# Fitting a helical minibinder to HmoA

The binder covers a broad cleft on the heme-degrading monooxygenase HmoA from Pseudomonadota. Strands form the floor, while helices and loops form walls that mix hydrophobic side chains with charged ones. The starting design is a 63-residue minibinder that lays two helices against this surface. All structures and binding effects described here are computed, and none has been measured.

Target sequence: MTEPSDNSRIYRLDKFVVPNPARGEFLARVRETHQLLKELPGFIRDFLMERSHTDDSFILVTLVEWQDEESIRNARAAVMDMHRKTEFDTREILARLGIEADIGNYRIAGD

Starting binder: SSEKALEKIIKMMMKMKKEARKLERELEEEGNDEEKKEKIKYKLMSYLLPLFQLEHLFGEDNQ

Predicted starting complex, target first:
Amino acid sequence: MTEPSDNSRIYRLDKFVVPNPARGEFLARVRETHQLLKELPGFIRDFLMERSHTDDSFILVTLVEWQDEESIRNARAAVMDMHRKTEFDTREILARLGIEADIGNYRIAGD
Amino acid sequence: SSEKALEKIIKMMMKMKKEARKLERELEEEGNDEEKKEKIKYKLMSYLLPLFQLEHLFGEDNQ
Repeated sequence: MTEPSDNSRIYRLDKFVVPNPARGEFLARVRETHQLLKELPGFIRDFLMERSHTDDSFILVTLVEWQDEESIRNARAAVMDMHRKTEFDTREILARLGIEADIGNYRIAGD
Repeated sequence: SSEKALEKIIKMMMKMKKEARKLERELEEEGNDEEKKEKIKYKLMSYLLPLFQLEHLFGEDNQ
């Protein structure tokens, strides 16, 4: 462990099942997104990890380590103001297309 | 600065939504060519998944 206050850290872990033909465009866009996240206060590090899944798909896992929840909260308020004005339901479209995604914020498990 | 980074992220999200809407319309208008529909779906996915990541990071937590 590299930090004394590890239990304040927020780990954003996202898991996607991705068809192999989509790999190039998907990774390019995720990398662009992560390059911008690196400029935000509280960003510590990120990992993009992949493994085989089926003959026609792979799993991408993205992990971003944030210093604390406050680091995310400040950016969230500004984005929510902008986002609420759109009529685009990303979750609904993903469901309609049968696209698998698992997204969550994690803390270190306490005893 | 953090203000410039956030503006860039918001601009990227808006661009991704615009492109996704365009592709969704193309998918709806495509008739019987299943191979073409699949390619449109892959491209649409390449916008939807990063957009979903950003919405859950910067928007309300709704899983």

Each trial mutates the reference, meaning the best design so far, and is judged against it.

## The second helix and the tail

The first trial, S46D, is predicted to bind worse. Binder Ser46, on the second helix, rests against target Glu25. Aspartate adds hydrogen bonds with target Phe26 and Arg29, but it also puts a negative charge beside Glu25, and that repulsion probably outweighs the new bonds. Serine stays.

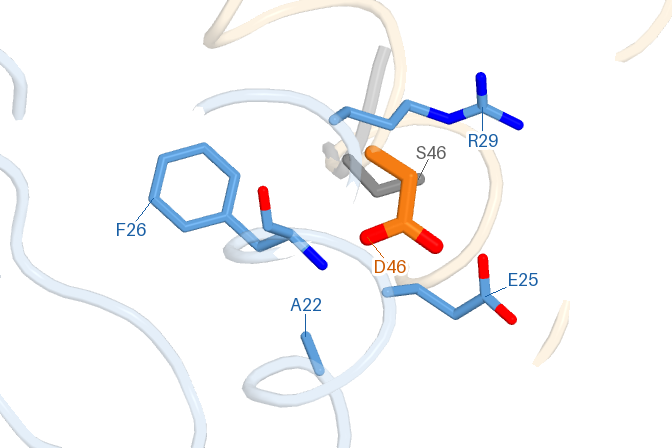
S46D, with the old side chain in gray, the new one in orange, and target Ala22, Glu25, Phe26 and Arg29 in blue. Dashes in these pictures mark polar contacts in a single prediction; the text counts only contacts that most of the models share.

E60K is predicted to be harmless, though no improvement. Position 60 lies in the binder's tail, just past the second helix, and neither glutamate nor lysine settles against the target there. Reversing the charge seems to matter little without a partner, so the reference is unchanged.

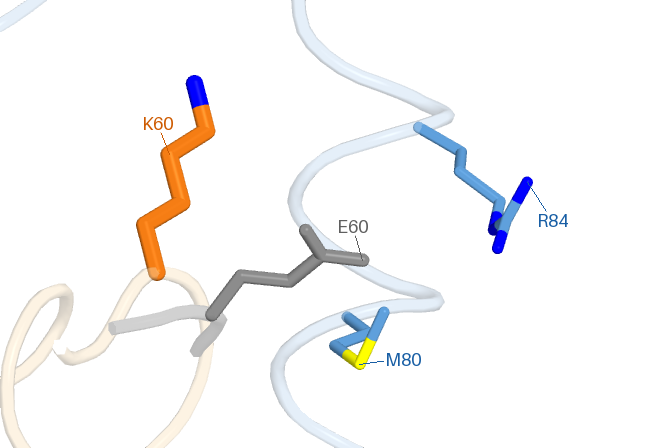
E60K, shown with target Met80 and Arg84.

With F58V, predicted binding stays about the same. Binder Phe58, at the end of the second helix, lies against target Ala75 and Arg76, whereas valine meets Arg76 and Val79. The smaller side chain appears to trade one nonpolar contact for another, and it is not carried forward.

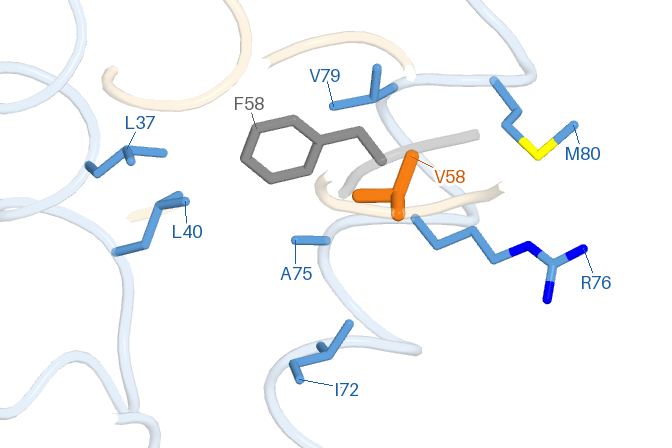
F58V among target residues including Ala75, Arg76 and Val79.

## The walls of the cleft

M12Y is predicted to bind better. Binder Met12, on the first helix, sits against target Glu32 and Leu36. Tyrosine keeps both neighbors and adds a hydrogen bond to Glu32. A ring tipped with a hydroxyl plausibly suits a patch where a leucine adjoins an acid. This design becomes the reference.

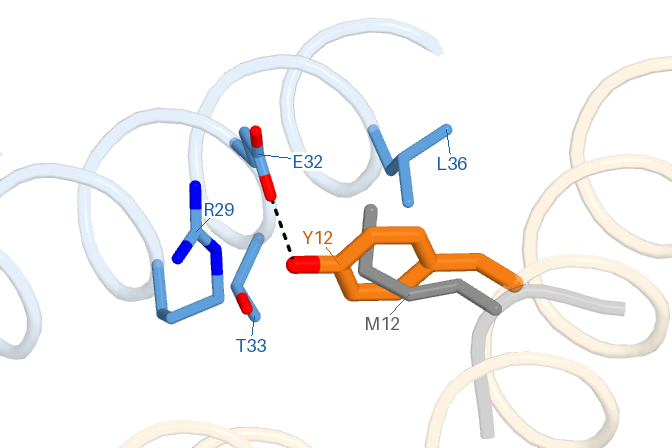
M12Y beside target Arg29, Glu32, Thr33 and Leu36.

E60L is computed to be favorable. In the reference, binder Glu60 only grazes target Arg76, while leucine settles against target Val79 and His83. Since lysine gives no benefit at this position, the gain probably comes from new hydrophobic contact more than from removing the negative charge. Leu60 joins Tyr12 in the reference.

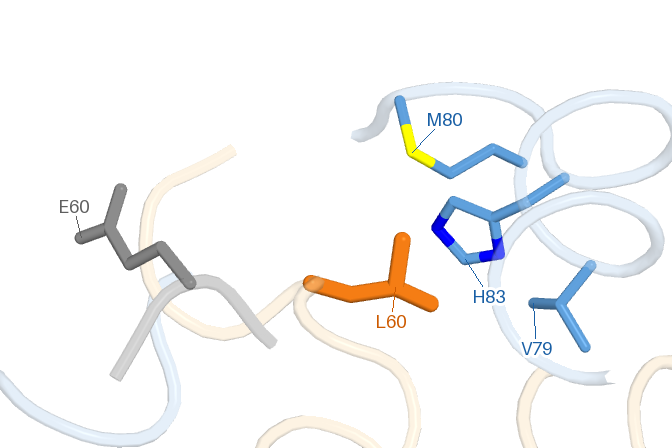
E60L, with the old binder laid onto the new pose, near target Val79, Met80 and His83.

## The floor and its surroundings

L57Y is predicted to bind far worse. Binder Leu57, late in the second helix, nestles against target Leu37 and Trp66 and makes a backbone hydrogen bond to Arg76. Tyrosine reaches further, to target Arg12 and Val64, but that bond disappears, as does the one between binder His56 and target Arg12. The likely trouble is a long, polar-tipped ring crowding a pocket that fits leucine, which is retained.

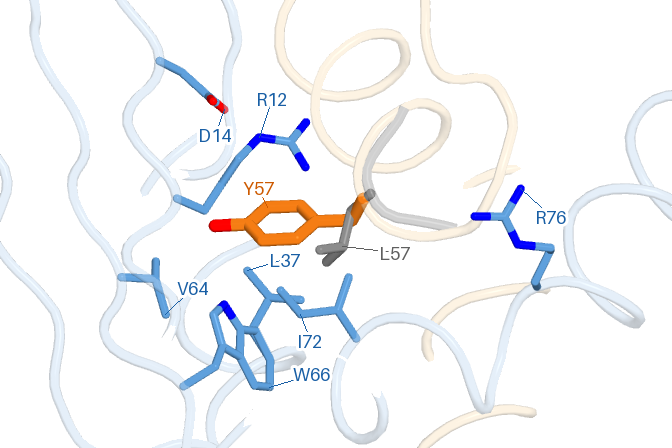
L57Y amid target residues including Arg12, Leu37, Val64, Trp66 and Arg76.

The combination E24L+L44K+L54I is computed to be unfavorable and is dropped. On the first helix, binder Leu24 still touches target Ile93 but cannot form glutamate's salt bridge with Arg96. On the second, Lys44 gives up the contact with target Leu97, and Ile54 keeps target Thr33 but loses Leu37. Thinner hydrophobic contact is a reasonable explanation, though the trial cannot assign blame to any one mutation.

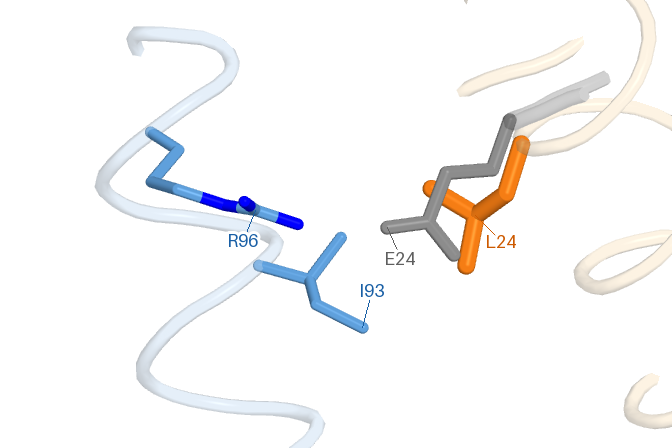
E24L with target Ile93 and Arg96.

A5K is predicted to be harmful. Binder Ala5, near the start of the first helix, touches target Glu39. Lysine might be expected to pair with that acid, yet it hydrogen-bonds to the Glu39 backbone and forms no salt bridge. Meanwhile, binder Leu6 and Glu7 lose target Met82, and binder Lys8 loses target Leu36. The longer side chain may nudge this end of the helix out of place, so alanine stays.

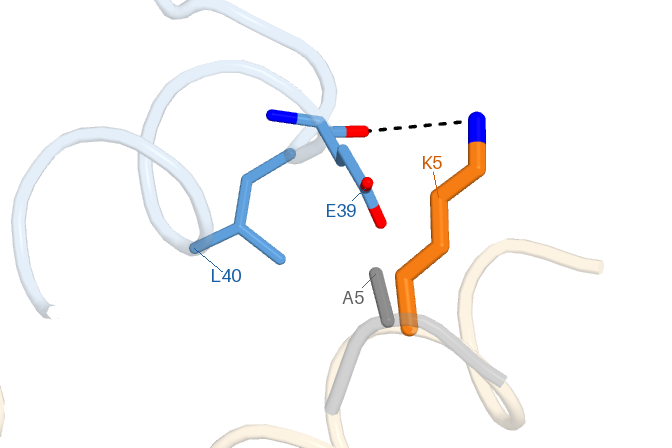
A5K next to target Glu39 and Leu40.

L51F is computed to be strongly unfavorable. Binder Leu51, on the second helix, contacts target Phe88 and Thr90, and phenylalanine keeps only Thr90. The hydrogen bond from binder Lys17 to target Thr86 also goes. A rigid ring may fit poorly beside this target loop, although the contacts alone do not explain so large a penalty. The reference keeps leucine.

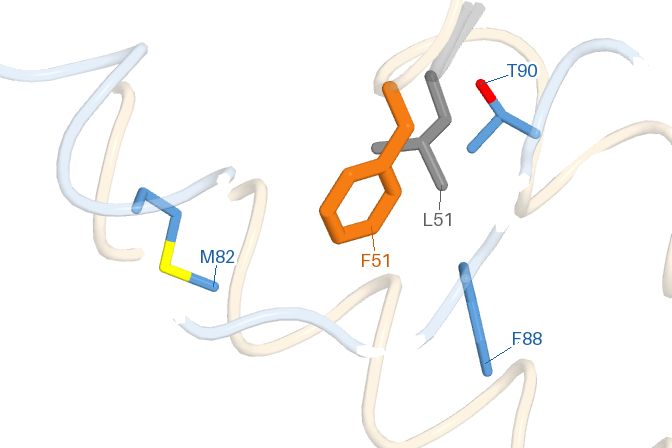
L51F with target Met82, Phe88 and Thr90.

L6A+M16Q+H56T is predicted to be helpful. At binder position 6, alanine keeps target Ala78 and Met82 and exchanges Leu40 for Val79. Binder Gln16, like the methionine before it, only skims the target. At position 56, threonine preserves the hydrogen bond to target Arg12 while giving up histidine's contacts with Ile103 and Arg76. Elsewhere, binder Ser46 gains a hydrogen bond to target Arg29. Smaller side chains may let the helices seat more comfortably, but no single mutation can take the credit. All three enter the reference.

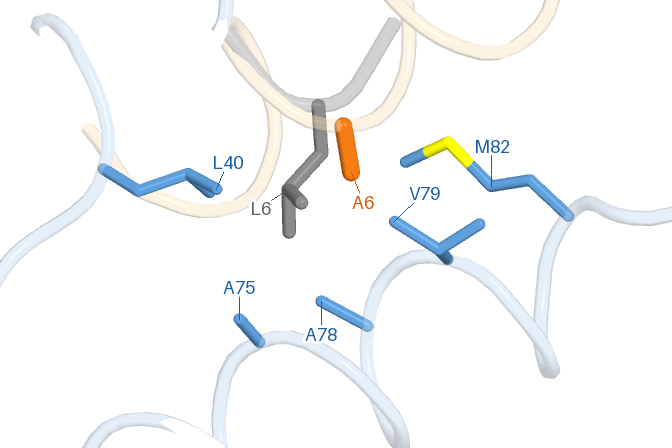
L6A among target Leu40, Ala75, Ala78, Val79 and Met82.

## Along the target's helices and loops

E24W leaves predicted binding essentially unchanged. Binder Glu24 touches target Ile93 and forms a salt bridge with Arg96, whereas tryptophan spreads across Ile93, Arg96 and Leu97. The broader contact may compensate for the lost charge pair, which suggests that this salt bridge is replaceable. With nothing gained, glutamate remains.

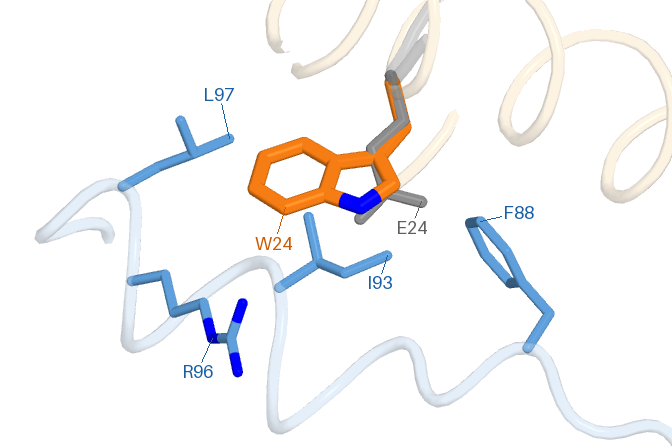
E24W alongside target Phe88, Ile93, Arg96 and Leu97.

The design carrying A5Y+I10A+L54Y is predicted to bind worse. Binder Tyr5 keeps target Glu39 but loses Leu40. Trimming binder Ile10 to alanine gives up target Val79 and His83, leaving Met82. Binder Tyr54 adds contact with target Leu37 and a hydrogen bond to the Thr33 backbone. The first helix's losses may outweigh those gains, or a tyrosine may be too bulky, and the trial cannot separate these possibilities. None of the mutations is kept.

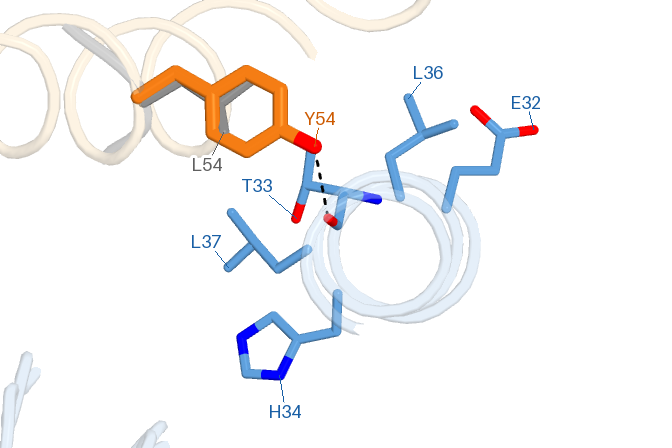
L54Y with target residues including Thr33, His34 and Leu37.

K8R+Y12F+L48A is predicted to be harmful and is set aside. Binder Arg8 maintains the salt bridge with target Glu39. Binder Phe12, lacking the hydroxyl, loses the hydrogen bond to target Glu32, along with the Thr33 contact. On the second helix, Leu48 spans target Phe88, Thr90, Ile93 and Leu94, but alanine reaches only Leu94. The changes at 12 and 48 are the likelier causes, though neither is tested alone.

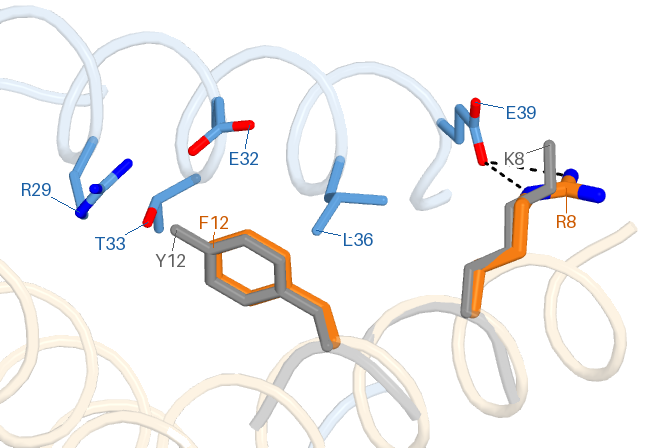
Y12F and K8R with target Arg29, Glu32, Thr33, Leu36 and Glu39.

K8R+K15R+D61I is computed to be neutral, so the reference stands. Binder Arg8 again pairs with target Glu39, and position 15 has no lasting contact with either side chain. In the tail, Ile61 only brushes target Arg91, where aspartate forms a salt bridge. Unless opposing effects cancel, that bridge contributes little and arginine is an acceptable substitute at position 8.

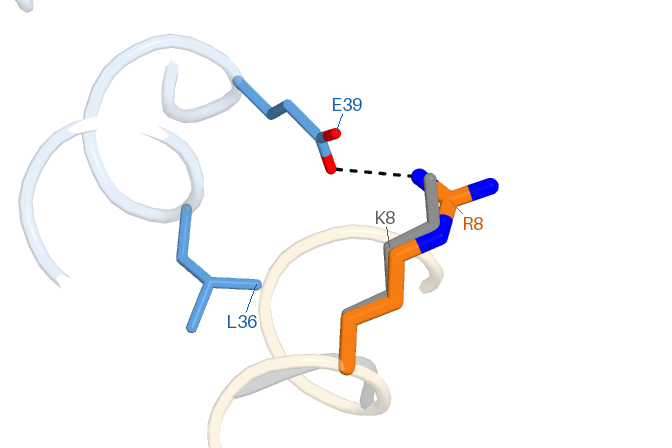
K8R near target Leu36 and Glu39.

Y42I is predicted to bind about as well as the reference. Binder Tyr42, early in the second helix, leans on target Pro19 and Pro21, and isoleucine shifts to Pro21 and Ala22. This edge seems to accept either shape of nonpolar contact. Tyrosine is retained.

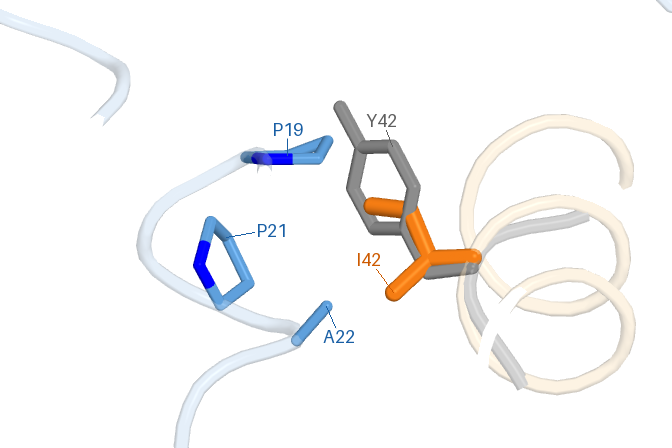
Y42I beside target Pro19, Pro21 and Ala22.

K17M is predicted to be harmless but brings no gain, and it is not adopted. Binder Lys17, on the first helix, lies against target Phe88, and methionine does the same. That contact probably depends on the hydrocarbon portion of lysine, which methionine can mimic without the charge.

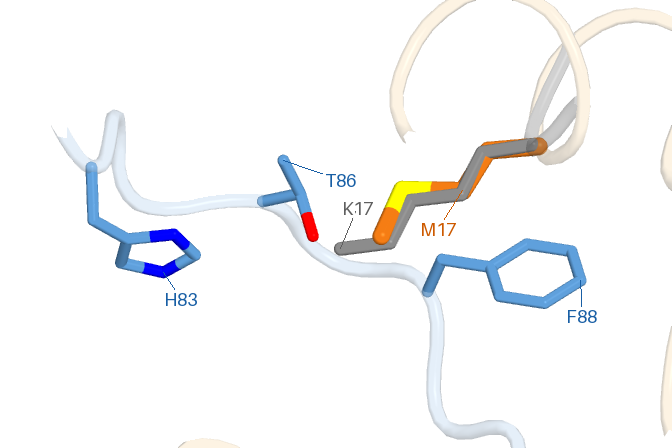
K17M with target His83, Thr86 and Phe88.

## The whole interface

The best design overall carries L6A+M12Y+M16Q+H56T+E60L. It is predicted to bind far better than the starting design, and its interface is modelled with confidence.

Final binder: SSEKAAEKIIKYMMKQKKEARKLERELEEEGNDEEKKEKIKYKLMSYLLPLFQLETLFGLDNQ

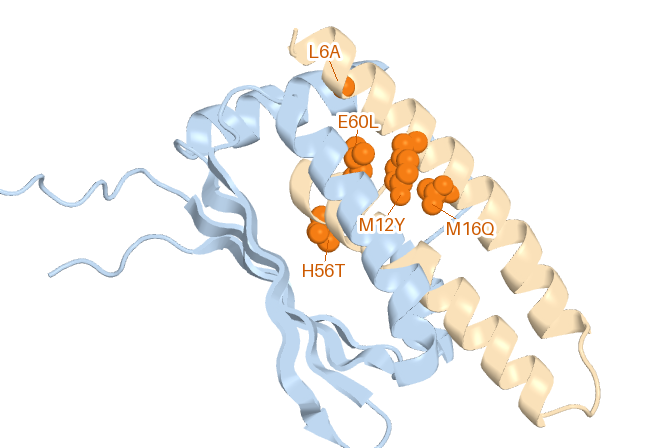
The final complex, with the target in pale blue, the binder in pale orange and the side chains that differ from the start as orange spheres.

The predictions favor a second helix that fills the cleft with closely fitted hydrophobic side chains. Binder Leu48, Leu49 and Phe52 gather around target Leu94, while binder Gln53 hydrogen-bonds to target Asp14 and Thr62 on the floor. Of these, only Leu48 is mutated, and only in combination, so their importance is read mostly from the model. Leucine is clearly preferred over the aromatic residues tried at binder positions 51 and 57, and serine over aspartate at 46, beside target Glu25.

Along the walls, the clearest predicted gains come from tyrosine at binder position 12, donating a hydrogen bond to target Glu32, and leucine at 60, lying near target His83. Binder Ala6, Gln16 and Thr56 are favored as a set. Position 5 does best with alanine, and keeping Ile10, Leu44 and Leu54 is prudent, although the evidence for those three comes from combined mutations. Binder positions 17, 24, 42 and 58 each tolerate a substitute that maintains nonpolar contact.

The predictions therefore favor adding well-matched contacts along the walls, while avoiding larger rings at binder positions 51 and 57, an acid next to target Glu25, and the trimming of hydrophobic side chains that span several target residues.